# Nanobody variants against a DUF1330 domain-containing protein

The target was a DUF1330 domain-containing protein from Pseudomonadota: MKGYWIAKYKKAEDAKKLGNYAEKALKAITDFGGKPLVRGGKYITLEGEEFIRTVIWEFKDYDTALTCYKSKNYQEAWSIAKNTVVRDLMIVEGI

The starting nanobody, numbered sequentially along its chain, was: DVQLVESGGGLVQPGGSLRLSCAASGFTVSDYVMSWFRQAPGKEREFIGAISANRGATYYAVSEKGRFTISRDNSKNTLYLQMNSLRPEDTAVYYCAAGKYDYLIGKESEYDYWGQGTLVTVSS

Predicted structure:
Amino acid sequence: MKGYWIAKYKKAEDAKKLGNYAEKALKAITDFGGKPLVRGGKYITLEGEEFIRTVIWEFKDYDTALTCYKSKNYQEAWSIAKNTVVRDLMIVEGI
Amino acid sequence: DVQLVESGGGLVQPGGSLRLSCAASGFTVSDYVMSWFRQAPGKEREFIGAISANRGATYYAVSEKGRFTISRDNSKNTLYLQMNSLRPEDTAVYYCAAGKYDYLIGKESEYDYWGQGTLVTVSS
């Protein structure tokens, strides 16, 4: 069963820091075998709360996704932007 | 073929305003992340801001807070940069750029297409 990393962004007040985070996070996530399914592409909000950006990564399983999130390399990347970003992030198991 | 053509640059006094245009052909601007960058003499090209595809969420570099506004007119297939309260430090060549995704929003590598630039000079 695959693990899915789903991030939805509400605000990004420093786009330069967001880009720097994203660059380092790309490397950290792909080092854990993460595959990008959605990386800030075209969207429409049909119901519910608006988000400005959606990112989805697929991992081989739920535990690999969680371990990636907790990893030193990922957390160092996140520290670049976390104080300038409001996002919802979850990991969910697929079927 | 894809083309981006900037216009509207010129000489402006400190405290003045200027609106830059970026006319696009070969693609629909609302399907792309559209961005403005600038390069001052002797400096690296720097990100100003971007407008996301479709719904048009805007992103700005913190240094341009409150002075610059990015917009687009889908009927004219044109991106705009409204610049207010201009300072001599805003003197630069201004470029528009287009990319498919906003993941690396402030990074030049995210943008596949670039205009040739328009010069803005802020001076008395």
């Amino acid at each position: 069963m695959k693990g899915y990393w789903i991030a939805k962004y509400k605000k990004a007040e420093d786009a330069k820091k967001l880009g720097n985070y994203a660059e380092k996070a790309l490397k950290a996530i792909t080092d854990f075998g993460g595959k990008p399914l959605v990386r800030g592409g075209k969207y429409i909000t049909l119901e519910g709360e608006e988000f400005i950006r959606t990112v989805i990564w697929e991992f081989k399983d739920y535990d690999t996704a969680l371990t990636c999130y907790k990893s030193k390399n990922y957390q160092e990347a996140w520290s670049i932007a976390k104080n300038t970003v409001v996002r919802d992030l979850m990991i969910v198991e697929g079927i | 073929d894809v083309q981006l053509v900037e216009s509207g640059g010129g000489l402006v006094q400190p405290g003045g305003s200027l609106r830059l245009s970026c006319a696009a052909s070969g693609f629909t601007v609302s399907d792309y992340v559209m961005s403005w960058f600038r390069q001052a003499p002797g400096k690296e090209r720097e990100f100003i801001g971007a407008i996301s595809a479709n719904r048009g969420a805007t992103y700005y570099a913190v240094s341009e807070k409150g002075r610059f506004t990015i917009s687009r007119d889908n009927s004219k297939n044109t991106l705009y940069l409204q610049m207010n309260s201009l300072r001599p430090e805003d003197t630069a060549v201004y470029y528009c750029a287009a990319g498919k995704y906003d993941y690396l929003i402030g990074k030049e590598s995210e943008y596949d297409y670039w205009g040739q630039g328009t010069l803005v000079t802020v001076s008395s």

All structures and effects described here were computed, with outcomes judged from interface scores, and none was measured in an experiment.

## Contacts from the three CDR loops

The first mutant, Tyr103→Gln in the nanobody's CDR3, was predicted to diminish binding sharply relative to the start. The tyrosine had nestled among the target's Ala22, Arg39, Arg53 and Val55, hydrogen-bonding to the Ala22 backbone and, through its own backbone, to Arg53. With glutamine, the complex could not be modelled reliably. A flexible, polar side chain was probably a poor replacement for a broad ring, and the start remained the working design.

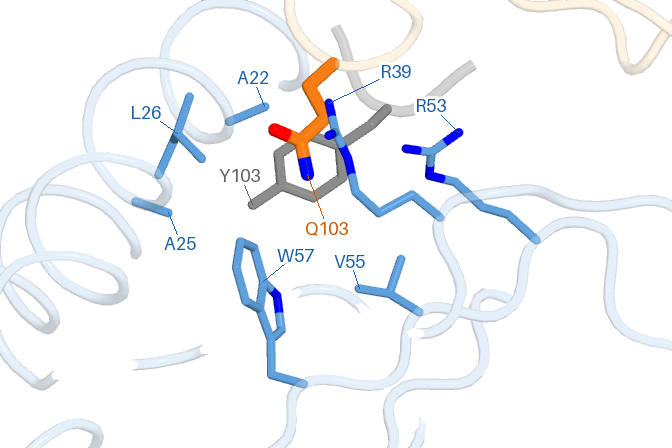
Tyr103→Gln, with the old side chain in gray, the new one in orange and target residues, including Ala22, Arg39, Arg53 and Val55, in blue. Throughout, dashed lines are the polar contacts of just the one model drawn; the text counts only contacts that most of the models share.

Asp31→Glu, in CDR1, was far inferior by the score. The aspartate had formed a salt bridge with the target's Lys42. Glutamate kept the charge and added only a methylene, yet no dependable binding mode emerged, suggesting that the reach of the acid mattered here.

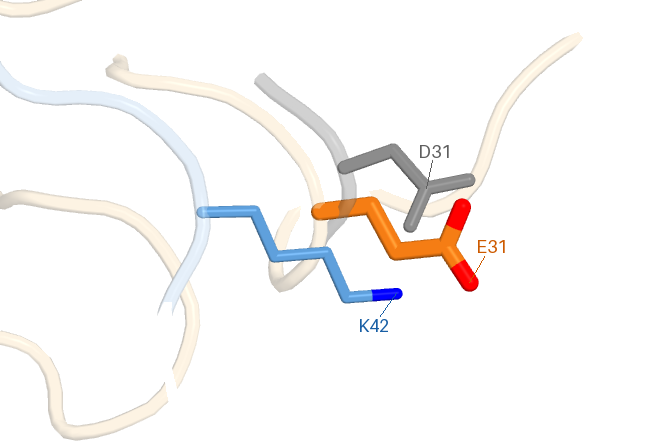
Asp31→Glu beside the target's Lys42.

In CDR2, Tyr59→Arg was predicted to diminish binding greatly. The tyrosine had lain against the target's Ala12, Ala15 and Ile52 and hydrogen-bonded to the Ile52 backbone. Those nonpolar side chains offered little to a positive charge, which may explain why the arginine mutant could not be placed with confidence.

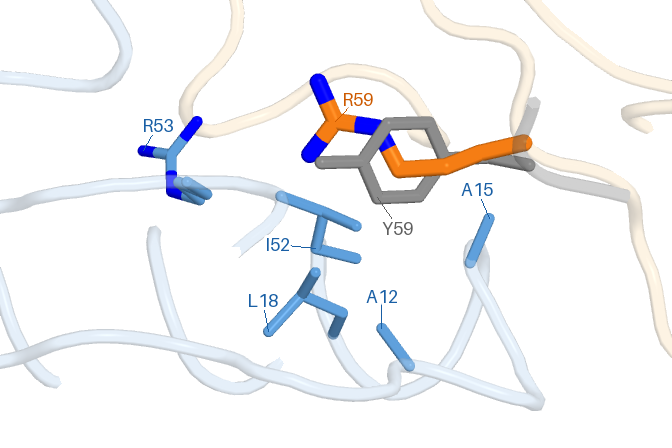
Tyr59→Arg with the target's Ala12, Ala15, Leu18 and Ile52.

## Facing the target's helix and Ile52

The CDR3 change Ile105→Met scored as far inferior to the working design. Isoleucine had only grazed the target's helical residues Ala15 and Leu18, and the methionine mutant gave no trustworthy complex. Such light contacts did not explain so large a drop.

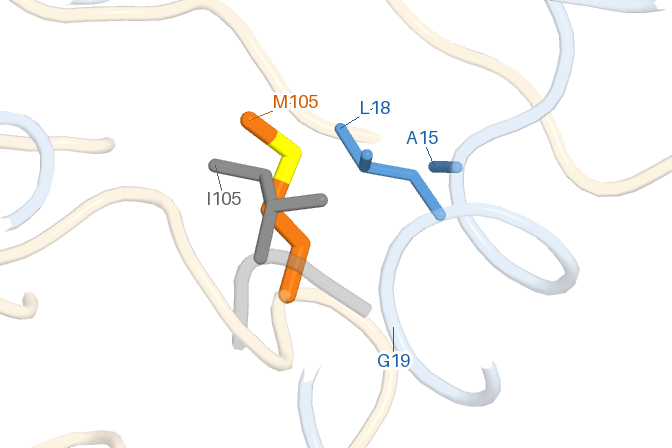
Ile105→Met near the target's Ala15, Leu18 and Gly19.

Next door, Leu104→Ser was predicted to diminish binding severely. Leucine had rested on Ala22 and Glu23 of the target's helix. Serine, small and polar, presumably could not cover that surface, and the mutant's position on the target was left uncertain.

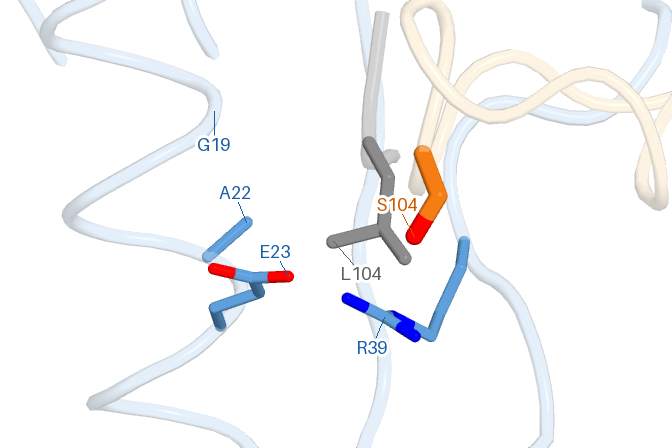
Leu104→Ser with the target's Gly19, Ala22, Glu23 and Arg39.

Ala57→Leu, in CDR2, proved much inferior by the score. The alanine's methyl group had sat against the target's Ile52, whereas leucine yielded no convincing arrangement. Both side chains are hydrophobic, so the likelier problem was a lack of room for the larger one.

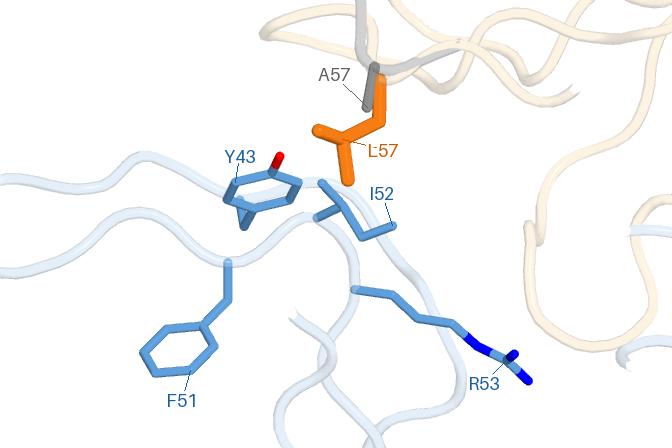
Ala57→Leu, laid onto the earlier design's pose, with the target's Tyr43, Phe51, Ile52 and Arg53.

## Along CDR3

With Lys100→Tyr, predicted binding was greatly diminished. The lysine had merely brushed the target's Gly40, and no reliable complex was obtained with tyrosine. The change traded a flexible, charged chain for a bulky ring, but the contacts did not reveal why that mattered.

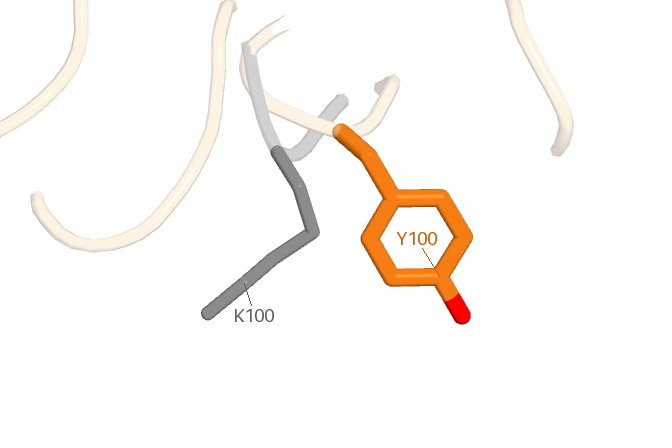
Lys100→Tyr, with no target residue close enough to be drawn.

Leu104→Phe was far inferior by the score. Where leucine had fitted against the target's Ala22 and Glu23, phenylalanine left the binding mode unresolved. Taken with the serine mutant, this suggested that the helix surface suited a medium-sized, branched side chain, and that hydrophobicity alone was not enough.

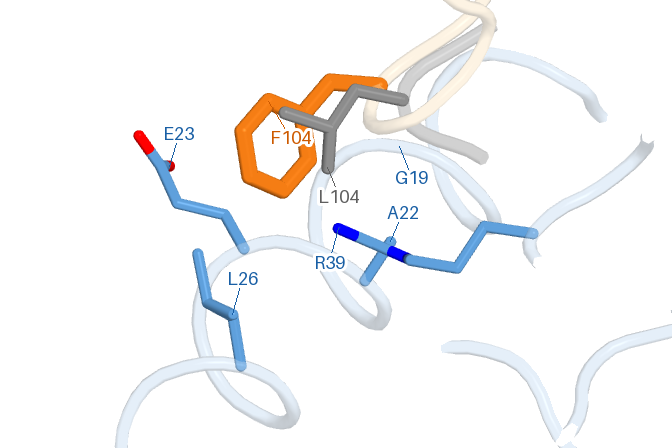
Leu104→Phe with the target's Ala22, Glu23, Leu26 and Arg39.

Glu110→Gly was predicted to diminish binding by a wide margin. The glutamate had made a salt bridge with the target's Arg39, which glycine could not supply, and the mutant had no well-defined placement. Losing the charge pair was a plausible cause, though glycine may also have loosened the loop.

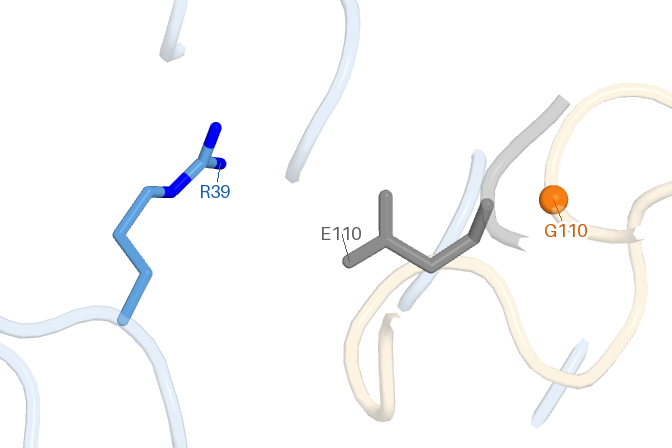
Glu110→Gly beside the target's Arg39.

The score rated Gly106→Tyr far inferior. Glycine had made only glancing contact with the target's Ala15, and the tyrosine mutant could not be modelled convincingly. A large ring may have been too much for the space between the loop and the target's helix.

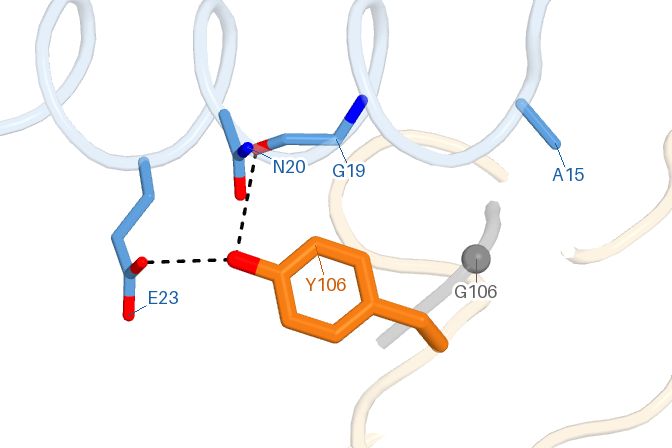
Gly106→Tyr with the target's Ala15, Gly19, Asn20 and Glu23.

Tyr103→Phe was predicted to boost binding, and this mutant became the working design. Removing the hydroxyl cost the hydrogen bond to the target's Ala22 backbone, but the ring stayed against Ala22, Arg39 and Val55 and now leaned on Trp57 in place of Arg53. The residue's backbone kept its hydrogen bond to Arg53 and gained one to the backbone of Arg39. This largely nonpolar pocket seemed to prefer a ring without a polar tip, consistent with the poor showing of glutamine.

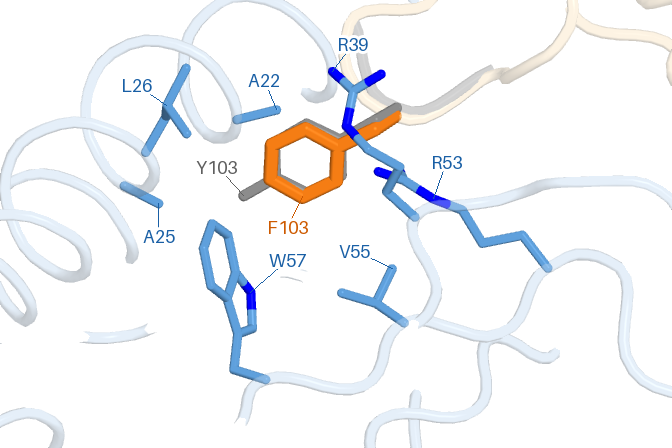
Tyr103→Phe among the target's Ala22, Arg39, Arg53, Val55 and Trp57.

Added to the Phe103 design, Gly106→Ser left predicted binding essentially unchanged. Glycine, in this design, had just skimmed the target's Gly19. Serine hydrogen-bonded to the backbone of the target's Ala15, and elsewhere the nanobody's Arg55 settled against the target's Glu50. The position apparently had room for a small side chain, but the new contacts brought no clear benefit, so glycine was kept.

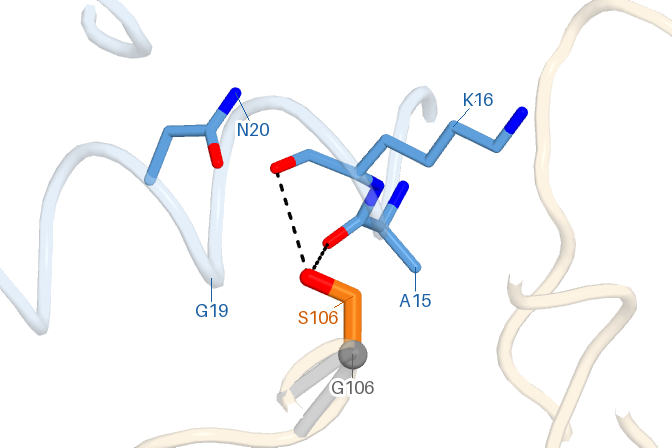
Gly106→Ser with the target's Ala15, Lys16, Gly19 and Asn20.

## Near the target's Tyr43 and Arg53

Ser52→Ile, in CDR2, was far inferior to the working design by the score. Serine had made only marginal contact with the target's Tyr43, and isoleucine gave no credible complex. The branched side chain might have crowded CDR2, although the contacts themselves offered no explanation.

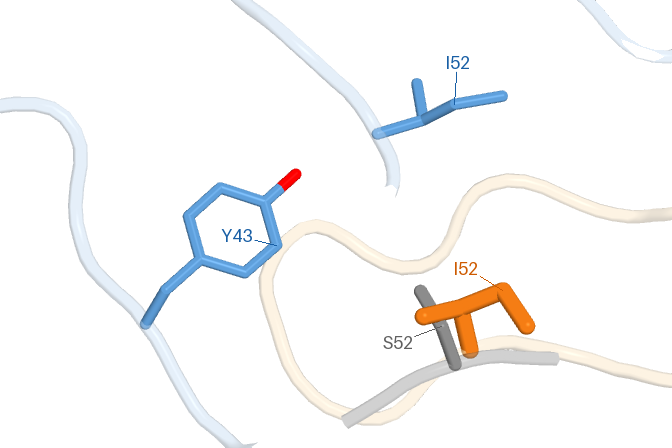
The nanobody's Ser52→Ile change near the target's Tyr43 and Ile52.

In CDR3, Asp102→Glu was predicted to diminish binding steeply. The aspartate had fitted against the target's Gly40 and Arg53, with a backbone-to-backbone hydrogen bond to the glycine and a salt bridge to the arginine. The glutamate mutant could not be positioned reliably. A longer acid probably could not keep the charge pair and the backbone bond in register together.

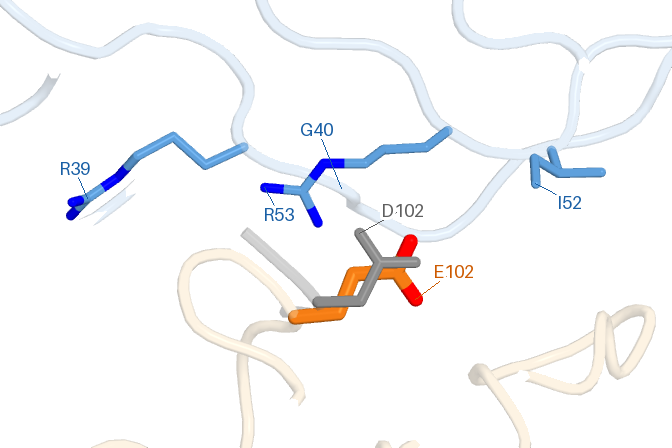
Asp102→Glu with the target's Arg39, Gly40, Ile52 and Arg53.

At the same position, Asp102→Tyr was much inferior by the score. It removed the charge that had paired with the target's Arg53 and added bulk beside Gly40, leaving no dependable model of the complex. Together, the two replacements pointed to a need for a side chain both short and acidic.

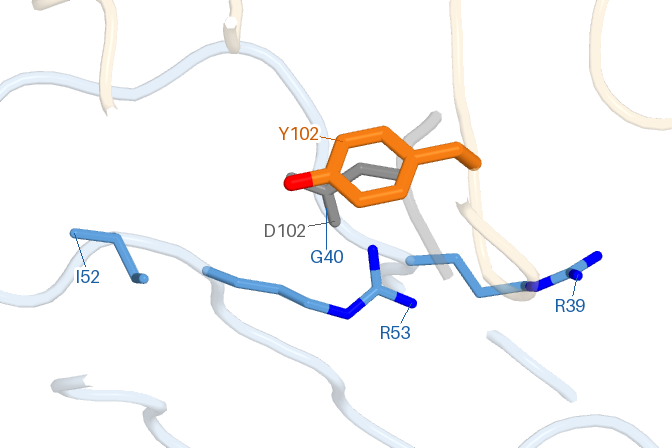
Asp102→Tyr with the target's Arg39, Gly40, Ile52 and Arg53.

Phe103→Glu diminished predicted binding drastically. The ring had been in contact with the target's Ala22, Arg39, Val55 and Trp57, and with glutamate the binding mode became uncertain. Although the target's Arg39 and Arg53 lay nearby, their charge seemingly could not compensate for putting an acid among nonpolar groups and losing the ring.

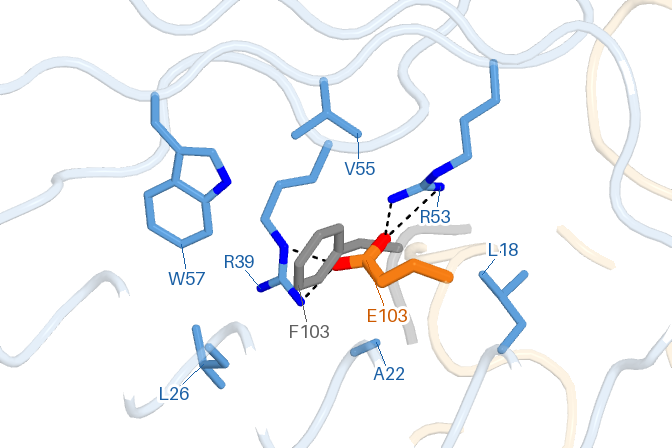
Phe103→Glu among the target's Ala22, Arg39, Arg53, Val55 and Trp57.

## Around the target's Arg39 to Tyr43 stretch

Val33→Leu, in CDR1, was inferior by the score. Neither side chain touched the target consistently, but contacts shifted elsewhere. The nanobody's Phe47 met the target's Lys16, and the nanobody's Asn54 hydrogen-bonded to the backbone of Gly41. Meanwhile, Asp31 and Asp102 lost their salt bridges to the target's Lys42 and Arg53, and Phe103 parted from the target's Ala22. The larger residue may have nudged the loops into a less favorable fit.

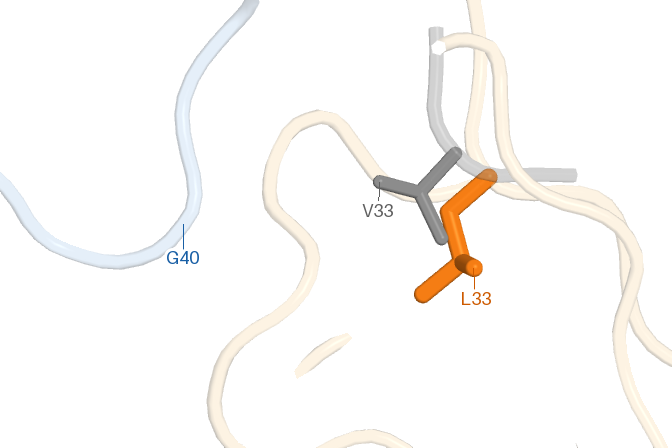
Val33→Leu near the target's Gly40.

The CDR2 change Asn54→Gly was superior by the score and joined Phe103 in the working design. Asparagine had rested against the target's Lys42 and hydrogen-bonded to the Tyr43 backbone, while glycine hardly reached either. Instead, the nanobody's neighboring Arg55 lay against Tyr43 and formed a backbone-to-backbone hydrogen bond with it. The nanobody's Tyr101 also lost a contact with the target's Gly41. Glycine allows backbone angles that most residues resist, and that freedom plausibly let CDR2 pair more directly with the target's loop.

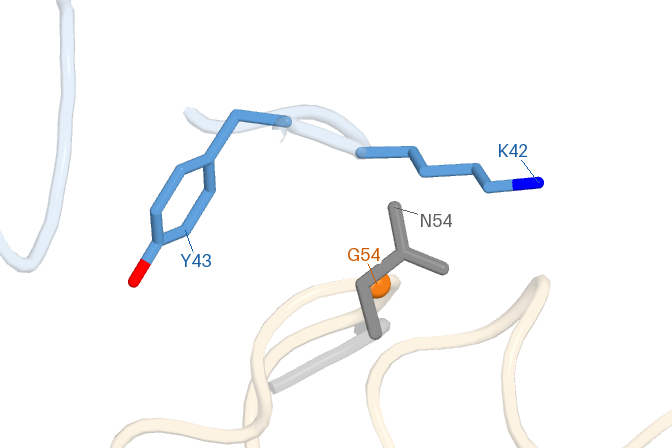
Asn54→Gly beside the target's Lys42 and Tyr43.

Tyr101→Asn, in CDR3, was predicted to diminish binding heavily relative to that design. The tyrosine had lain against the target's Arg39, and the asparagine mutant produced no reliable complex. Aromatic rings pair well with arginine's flat, charged group, and a small amide probably could not provide the same support.

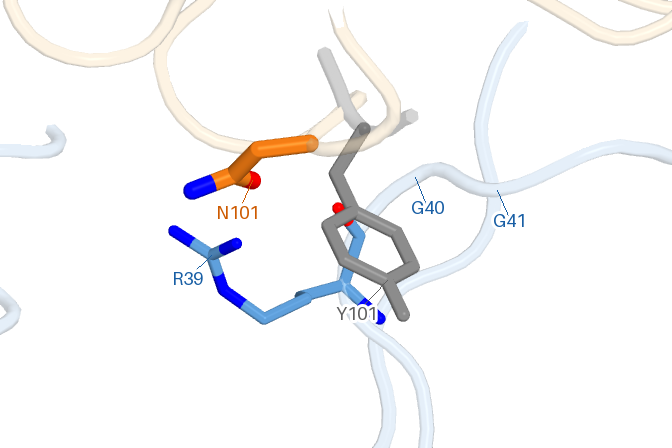
Tyr101→Asn, laid onto the earlier design's pose, with the target's Arg39, Gly40 and Gly41.

## The interface as a whole

The best design overall carried Tyr103→Phe and Asn54→Gly: DVQLVESGGGLVQPGGSLRLSCAASGFTVSDYVMSWFRQAPGKEREFIGAISAGRGATYYAVSEKGRFTISRDNSKNTLYLQMNSLRPEDTAVYYCAAGKYDFLIGKESEYDYWGQGTLVTVSS

It was far superior to the start by the score, although its interface was predicted with only moderate confidence.

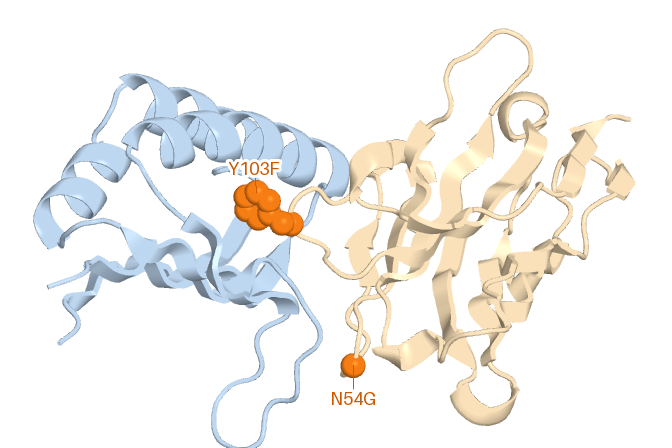
The final complex, with the target in pale blue, the nanobody in pale orange and the side chains that differ from the start as orange spheres.

The predictions favored a binder anchored by CDR3. At position 103, they preferred a nonpolar aromatic ring against the target's Ala22, Arg39, Val55 and Trp57. Around it, they favored a short acid at 102 for the target's Arg53, tyrosine at 101 and glutamate at 110 for Arg39, and the branched Leu104 and Ile105 along the target's helix. The nanobody's Lys107 also paired with the target's Glu23, but was never varied.

Outside CDR3, the models favored aspartate at 31 for the target's Lys42, and a small alanine at 57 with tyrosine at 59 around the target's Ile52. Glycine was preferred at 54, apparently helping the nanobody's Arg55 engage the target's Tyr43 while keeping its salt bridge to Glu50.

The predictions argued against polar or charged replacements at 103, longer acids at 31 and 102, and added bulk at 33, 52 and 57. Position 106 tolerated serine but not tyrosine, and Lys100 was better left in place than swapped for a ring. Even where the nanobody scarcely met this target, a larger side chain could carry a heavy predicted cost.